# Side-chain chemistry of a minibinder against a DUF3806 protein

The site on this DUF3806 domain-containing protein from Chloroflexota mixes nonpolar helical surface with charged side chains and exposed backbone. A binder must cover the nonpolar parts without leaving polar groups stripped of water and unpaired.

Target sequence: MAEAAKFLTPEQVRHLAETAEQARAGLSRLAGYEVAYDPTALQLLDEWIDRHLRQFPNPSQGMRLLWVSFLGEMFRYRHRGEWIIQEHDKGRGLAVLCPMESGSLRAVDVSSQVGRRIAHGMSASLAYVYTVISIELKAIQ

Starting 70-residue minibinder: MKKRVSKKIFLKFILDNLFFLLRRSRRKLKKAGKGTPKNIKKAEKKVFKRFFKFSFRVADRLKELGYYID

Predicted structure:
């Protein structure tokens, strides 16, 4: 079965941006100051996820979407990405299609990354994953 | 063929995390009324240890993915 990718509609993009703003407000409350869409916010997101998992080991779909939306908007804002939905053998996922310095495009599977963070803890730290991918996007080929 | 990442780009992304961790550590101590110079220095030592672990982990992963840090 072929893998397919499809850009989200403007309405879907707006909904994800609004969801990410809700997540940013939550991170601001956790931090005690206004959190921006910048890489350091992902250290706070890792903290939020850890705190949430201690009380709710199986986060709701809504909580997952908050975390996915924030991570994806980081890639949209910082790396000029565009939201896409991808189909894999294992289902559908939200990703952000980002230009690389080389000129190619890379799909960053943000829903999968959040899923791995939930399943594997800090070994799949979102701050770590974002840092690695951001550097890859800037690599010369 | 190896993919190249400049040291400057690598450090740019890594150092943002260090400065955040230092600031957050200082803020937490001050909020708890424990912001003495001795306590801050002790906490910063822990932050530097965590930072080096994070940096090595990122560098190791990049090498594993076929990148050369130059």
């Amino acid at each position: 079965m072929a893998e397919a990718a499809k850009f989200l509609t403007p309405e879907q993009v707006r909904h994800l941006a609004e969801t990410a703003e809700q997540a940013r407000a939550g991170l601001s409350r956790l931090a005690g100051y206004e959190v921006a869409y910048d890489p350091t916010a992902l250290q706070l997101l890792d903290e939020w996820i850890d705190r949430h998992l201690r009380q709710f080991p199986n986060p709701s779909q809504g909580m997952r979407l908050l975390w996915v939306s924030f991570l994806g908007e980081m890639f949209r804002y910082r790396h000029r990405g565009e939201w896409i939905i991808q189909e894999h053998d294992k289902g559908r996922g939200l990703a952000v299609l980002c230009p690389m310095e080389s000129g190619s495009l890379r799909a960053v599977d943000v829903s999968s990354q959040v899923g791995r963070r939930i399943a594997h803890g800090m070994s799949a730290s979102l701050a770590y994953v974002y840092t690695v991918i951001s550097i890859e996007l800037k690599a010369i080929q | 063929m190896k993919k190249r990442v400049s040291k400057k780009i690598f450090l740019k992304f890594i150092l943002d995390n260090l400065f955040f961790l230092l600031r957050r550590s200082r803020r937490k101590l001050k909020k708890a009324g424990k912001g003495t110079p001795k306590n801050i220095k002790k906490a910063e030592k822990k932050v530097f240890k965590r930072f080096f672990k994070f940096s090595f982990r990122v560098a190791d992963r990049l090498k594993e993915l076929g990148y050369y840090i130059d």

All structures and changes in binding are computed, not measured. Each mutant is built on and compared with the baseline, the best design so far, and its mutations carry forward only if it becomes the new baseline. Mutated positions always belong to the binder.

## 1. N17I/F56K

Asn17, in binder helix 1, hydrogen-bonds to target Gln43; Phe56, in helix 2, makes no lasting contact. The pair is expected to strengthen binding and becomes the baseline. Ile17 only grazes target Thr40, Gln43 and Thr131, and Lys56 stays unengaged, so the contacts do not explain the gain.

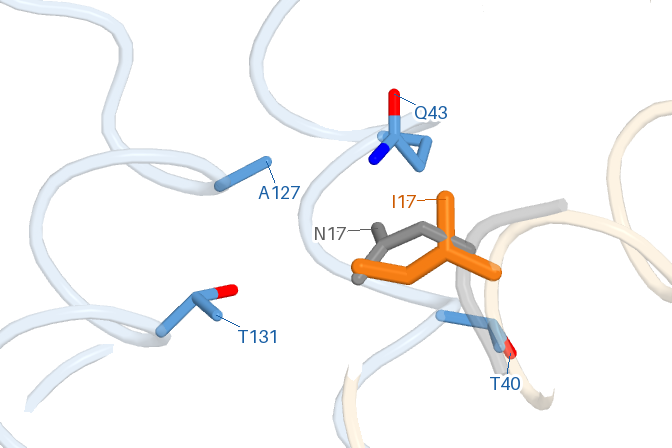
N17I beside target Thr40, Gln43 and Thr131, with the old side chain gray, the new one orange and target residues blue. Throughout, dashed lines are the polar contacts of just the one model drawn; the text counts only contacts that most of the models share.

## 2. K28V/R61G

Lys28 skims target Glu47, while Arg61 rests against target Tyr128 and Val132. Modelled binding falls below the baseline. Val28 meets target Tyr33, but Gly61 barely reaches Tyr128. Removing the long arginine side chain probably uncovers nonpolar surface, and glycine may loosen helix 2.

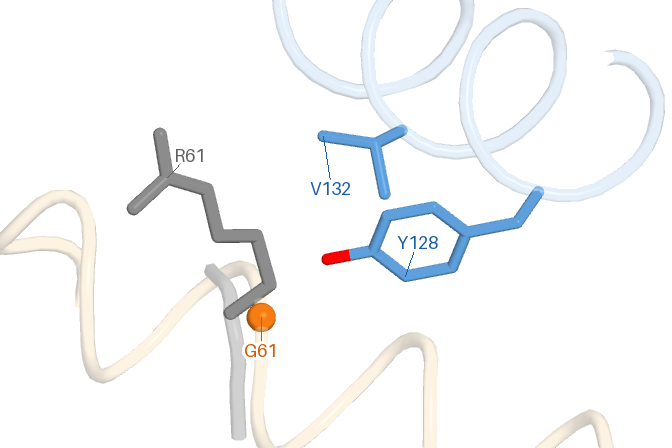
R61G beside target Tyr128 and Val132.

## 3. L62Y/Y67R

Leu62 contacts target Ile135; Tyr67, in strand 2, lies against target Glu136 and Ala139, hydrogen-bonding to the former. With both replaced, predicted engagement is far worse. No reliable binding geometry emerges. Crowding at position 62 or loss of the ring at 67 could be responsible.

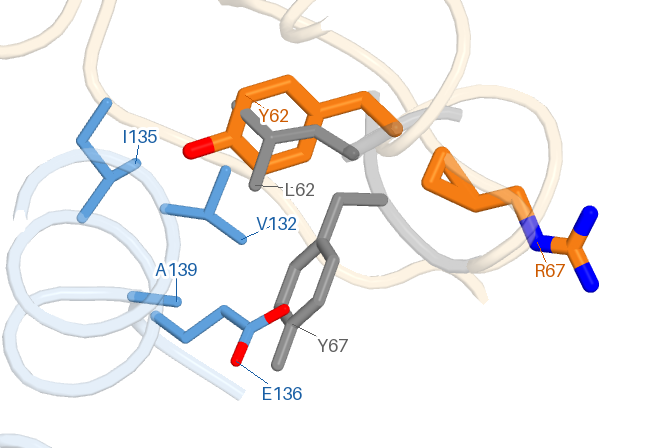
L62Y/Y67R beside target Ile135, Glu136 and Ala139.

## 4. L21T/F54N

Leu21 grazes target Gln43, and Phe54 covers target Ala127, Tyr128 and Thr131. These mutations are expected to weaken binding. Thr21 gains a hydrogen bond to Gln43, but Asn54 disengages. A small amide probably cannot replace the ring on this largely nonpolar patch.

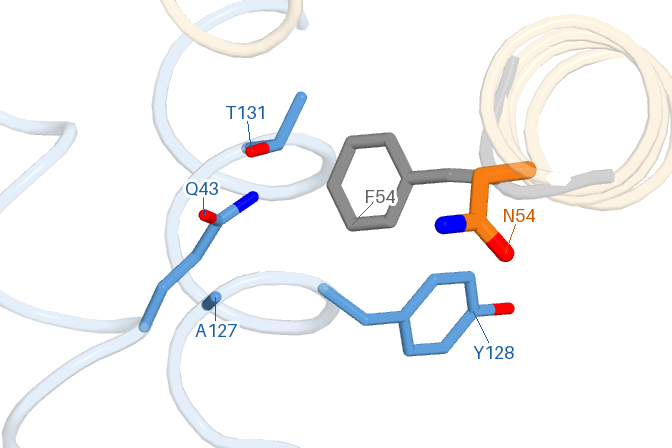
F54N beside target Ala127, Tyr128 and Thr131.

## 5. F20Y/L65V

Phe20 sits against target Thr40, Gln43 and Leu44, and Leu65 against target Glu136. In the model, binding drops sharply. Tyr20 keeps the same partners, whereas Val65 recedes from Glu136 and binder Tyr67 loses its hydrogen bond. Hydroxyl burial or valine's shorter reach and lower helix preference may contribute.

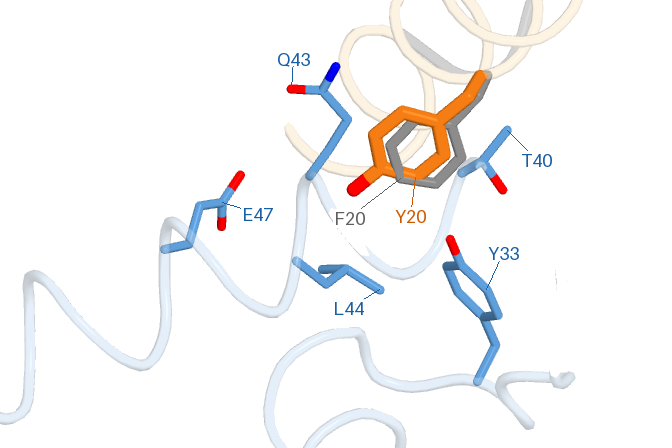
F20Y beside target Thr40, Gln43 and Leu44.

## 6. F13Y/L21Y

Phe13 contacts target Ser134 and Ile135; Leu21 brushes target Gln43. With both tyrosines in place, predicted engagement roughly matches the baseline. Tyr13 preserves the packing and Tyr21 hydrogen-bonds to Gln43, perhaps merely replacing a bond to water.

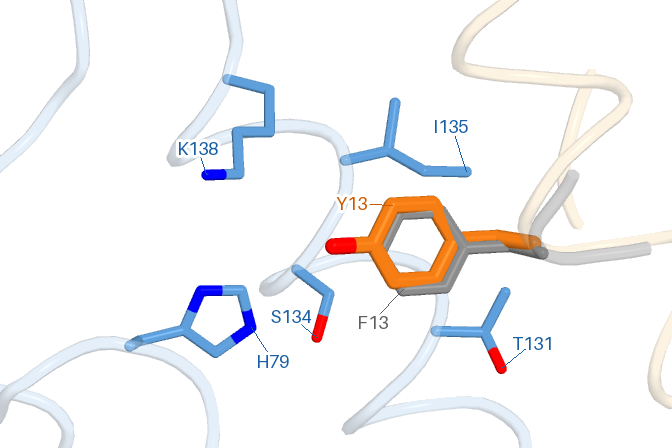
F13Y beside target Ser134, Ile135 and Lys138.

## 7. K3Y/F54W

Lys3, in strand 1, skims target Ile140 and Gln141; Phe54 covers target Ala127, Tyr128 and Thr131. Binding is expected to remain about the same. Tyr3 hydrogen-bonds to Gln141, Trp54 keeps Tyr128 and Thr131, and binder Arg57 loses its bond to target Met122. The larger ring seems tolerated, although gains and losses may cancel.

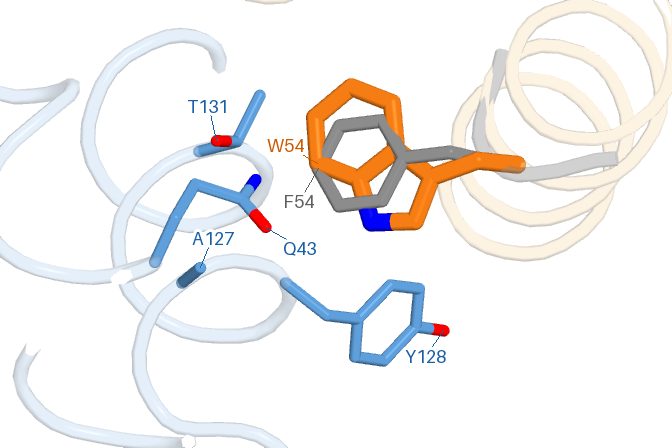
F54W beside target Ala127, Tyr128 and Thr131.

## 8. K31W/R57F

Lys31 grazes target Ala31 and Gly32. Arg57 hydrogen-bonds to the target backbone at Met122 and Ser123 and lies against Ser123 and Tyr128. Computed binding falls far below the baseline. Trp31 meets Gly32, while Phe57 retains only Tyr128. Phenylalanine cannot donate the backbone hydrogen bonds, a likely source of the loss.

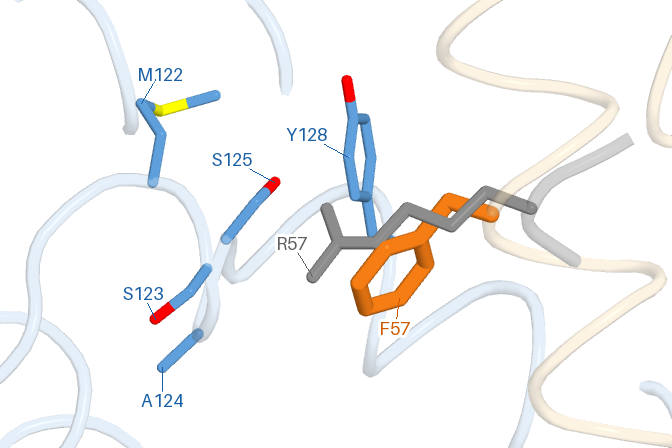
R57F beside target Met122, Ser123 and Tyr128.

## 9. F13N/R50Y

Phe13 rests on target Ser134 and Ile135, and Arg50 hydrogen-bonds to target Gln43. This mutant is predicted to engage the target better and becomes the baseline. Asn13 keeps Ile135 and hydrogen-bonds to target Lys138, while Tyr50 preserves the Gln43 bond. A polar residue may suit position 13, but neither mutation is tested alone.

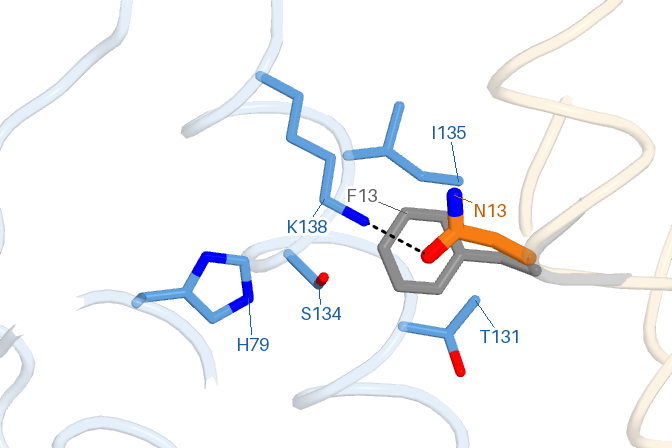
F13N beside target Ser134, Ile135 and Lys138.

## 10. F10K/Y67D

Phe10 lightly touches target Ile135; Tyr67 engages target Glu136 and Ala139. The pair is expected to weaken binding greatly. The binder cannot be placed reliably, but Asp67 might repel Glu136, and Lys10 would bring charge near nonpolar Ile135.

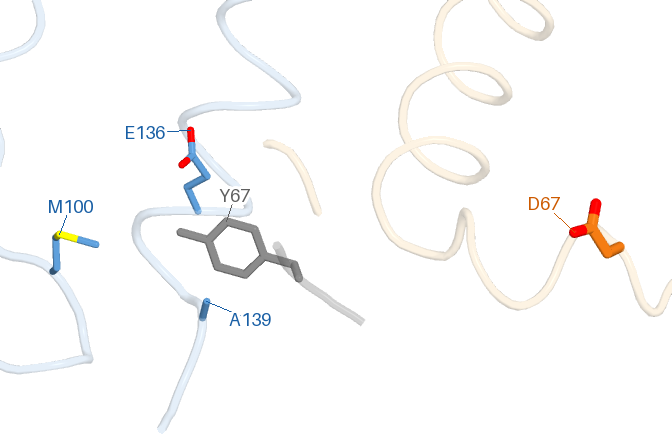
Y67D laid onto the earlier design's pose, beside target Glu136 and Ala139.

## 11. F10K/R23L

Phe10 borders target Ile135, while Arg23 has no persistent target partner. Modelled binding declines steeply, and the complex is again uncertain. F10K, shared with mutant 10, is the likelier cause, perhaps because the ring also supports the binder's fold.

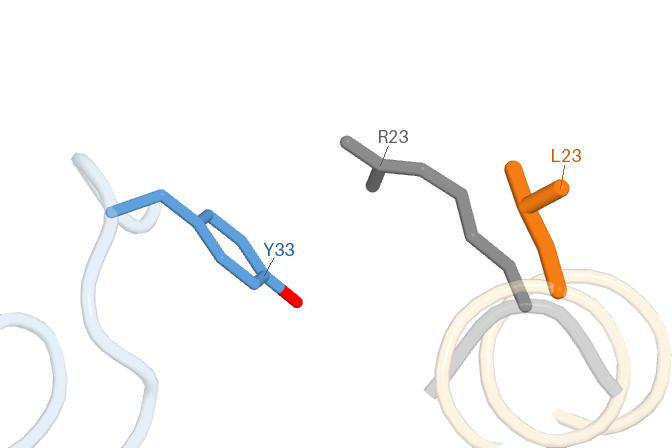
R23L laid onto the earlier design's pose, with target Tyr33.

## 12. M1T/I17N

Met1 makes no regular contact; Ile17 now leans on target Gln43. With both changed, computed engagement is about as good as the baseline's. Thr1 grazes target Gln141, Asn17 regains its Gln43 hydrogen bond, and binder Asn13 loses its bond to target Lys138. Neither Ile17 nor that last bond appears essential.

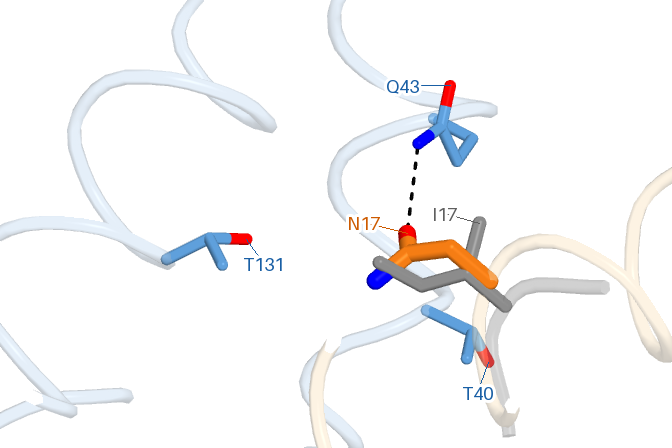
I17N beside target Thr40, Gln43 and Thr131.

## 13. K12S/D16P

In helix 1, Lys12 has no steady target partner and Asp16 skims target Thr40. These mutations are expected to strengthen binding, and the mutant becomes the baseline. Ser12 and Pro16 leave those contacts unchanged, so the gain is unexplained; altered local helix geometry is one possibility.

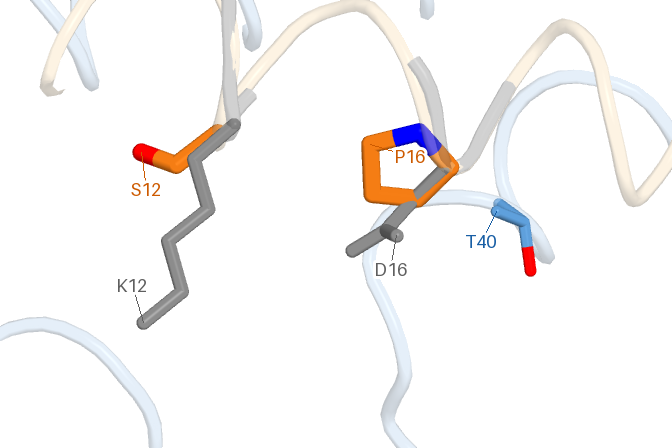
K12S/D16P with target Thr40.

## 14. R4P/V58L

Arg4 brushes target Ala139 and Ile140; Val58 nestles against target Tyr128, Thr131 and Val132. In the model, binding moves downward. Pro4 stays peripheral, while Leu58 trades Tyr128 for target Ile135, against which binder Phe10 no longer packs. Leucine may crowd the interface, though proline could also disturb strand 1.

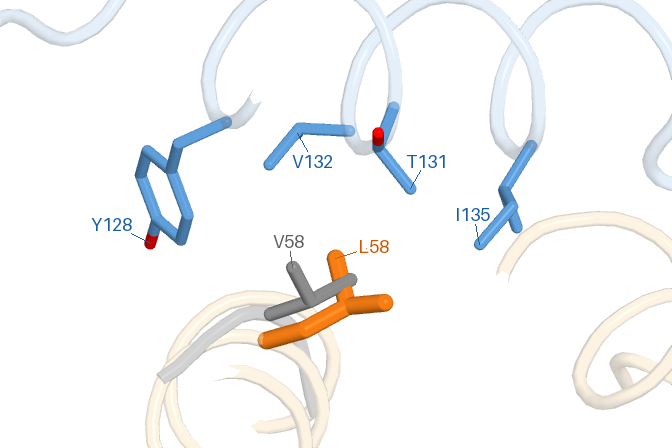
V58L beside target Tyr128, Thr131, Val132 and Ile135.

## 15. I14L/R57V

Ile14 grazes target Thr131, and Arg57 bonds to the backbone of target Met122 and Ser123. With these mutations, predicted engagement is far poorer. Leu14 still grazes Thr131, but Val57 loses both backbone partners. As in mutant 8, binder Val58 and Arg61 stop packing against target Tyr128, suggesting that Arg57 also positions helix 2.

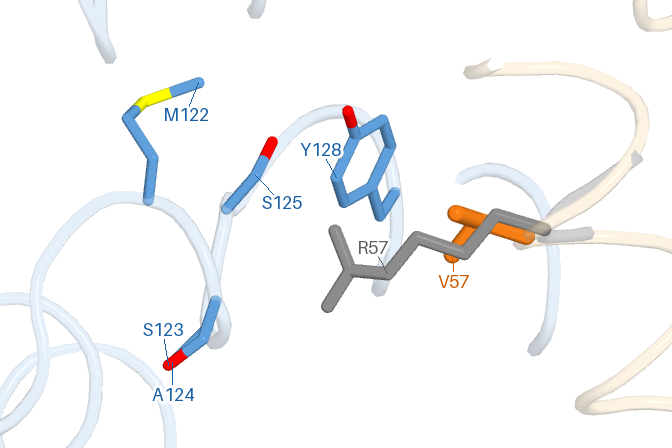
R57V beside target Met122, Ser123 and Tyr128.

## 16. N13E/L65H

Asn13 hydrogen-bonds to target Ser134 and Lys138; Leu65 now only skims target Val132 and Glu136. Binding is expected to change little. Glu13 keeps the Ser134 bond and forms a salt bridge with Lys138, while His65 takes over the Glu136 hydrogen bond from binder Tyr67. These exchanges appear roughly equivalent.

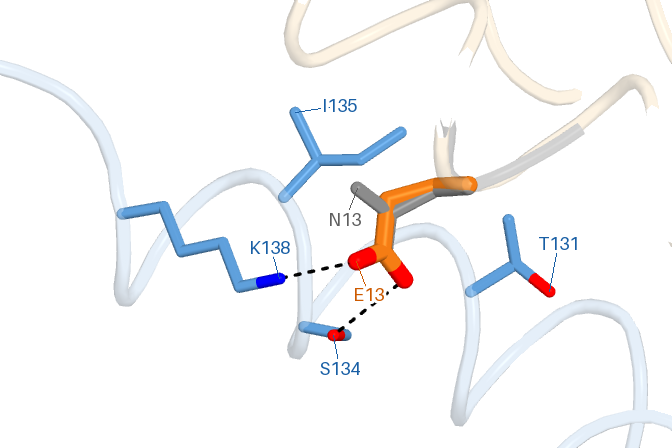
N13E beside target Ser134, Ile135 and Lys138.

## 17. I17Q/V58L

Ile17 contacts target Gln43, and Val58 target Tyr128, Thr131 and Val132. Computed binding drops markedly. Gln17 hydrogen-bonds to Gln43 and Thr131, but Leu58 again shifts to target Ile135 as binder Phe10 loses its packing there. The repetition suggests that leucine is too large, although Gln17 may add to the penalty.

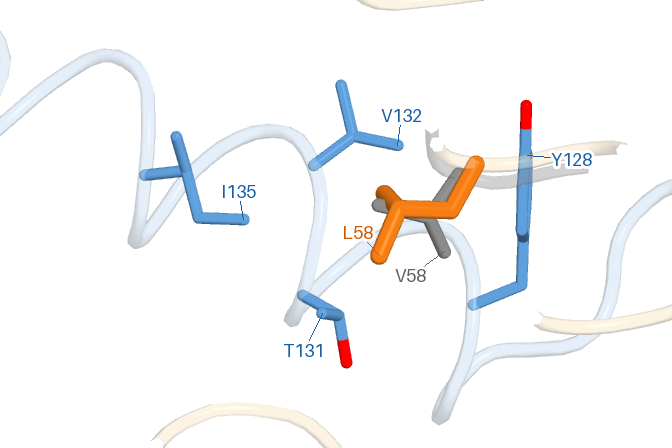
V58L with target Tyr128, Thr131, Val132 and Ile135.

## 18. V5A/R57V

Val5 rests on target Ile135, and Arg57 bonds to the backbone of target Met122 and Ser123. With both shortened, the target is predicted to be engaged far less well. No dependable complex results. The outcome fits the other Arg57 replacements, and alanine may also leave Ile135 less covered.

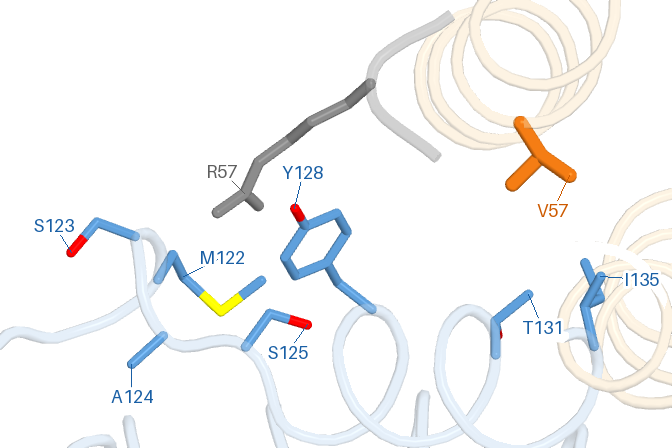
R57V laid onto the earlier design's pose, beside target Met122, Ser123 and Tyr128.

## What the target asks of a binder

Mutant 13 is the best design overall. It carries K12S/F13N/D16P/N17I/R50Y/F56K and is predicted to bind far better than the start, through a confidently modelled interface.

Final sequence: MKKRVSKKIFLSNILPILFFLLRRSRRKLKKAGKGTPKNIKKAEKKVFKYFFKFSKRVADRLKELGYYID

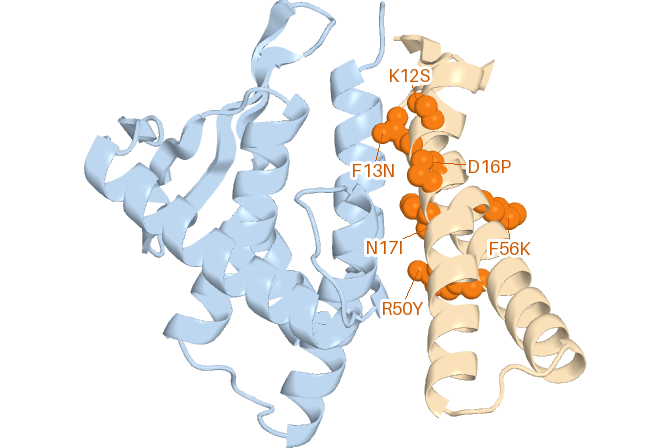
The final complex, with the target pale blue, the binder pale orange and side chains that differ from the start as orange spheres.

The predictions favor a binder whose helix 2 fits closely around target Tyr128, with an aromatic ring at position 54, a compact valine at 58 and a long side chain at 61. Binder Arg57, which reaches the target backbone at Met122 and Ser123, has the most consistent support.

They also favor keeping binder Val5, Phe10 and Leu62 around target Ile135, binder Tyr67 against target Glu136 and Ala139, and binder Phe20 against target Thr40, Gln43 and Leu44. Binder position 13 accepts asparagine or glutamate facing target Ser134 and Lys138, and position 17 accepts isoleucine or asparagine.

The predictions disfavor nonpolar replacements for Arg57, leucine at 58, glycine at 61, a small polar residue at 54, and charge at 10 or 67. Added hydrogen bonds do not reliably offset disturbed packing. Because the mutations come in pairs, each positional preference remains an inference.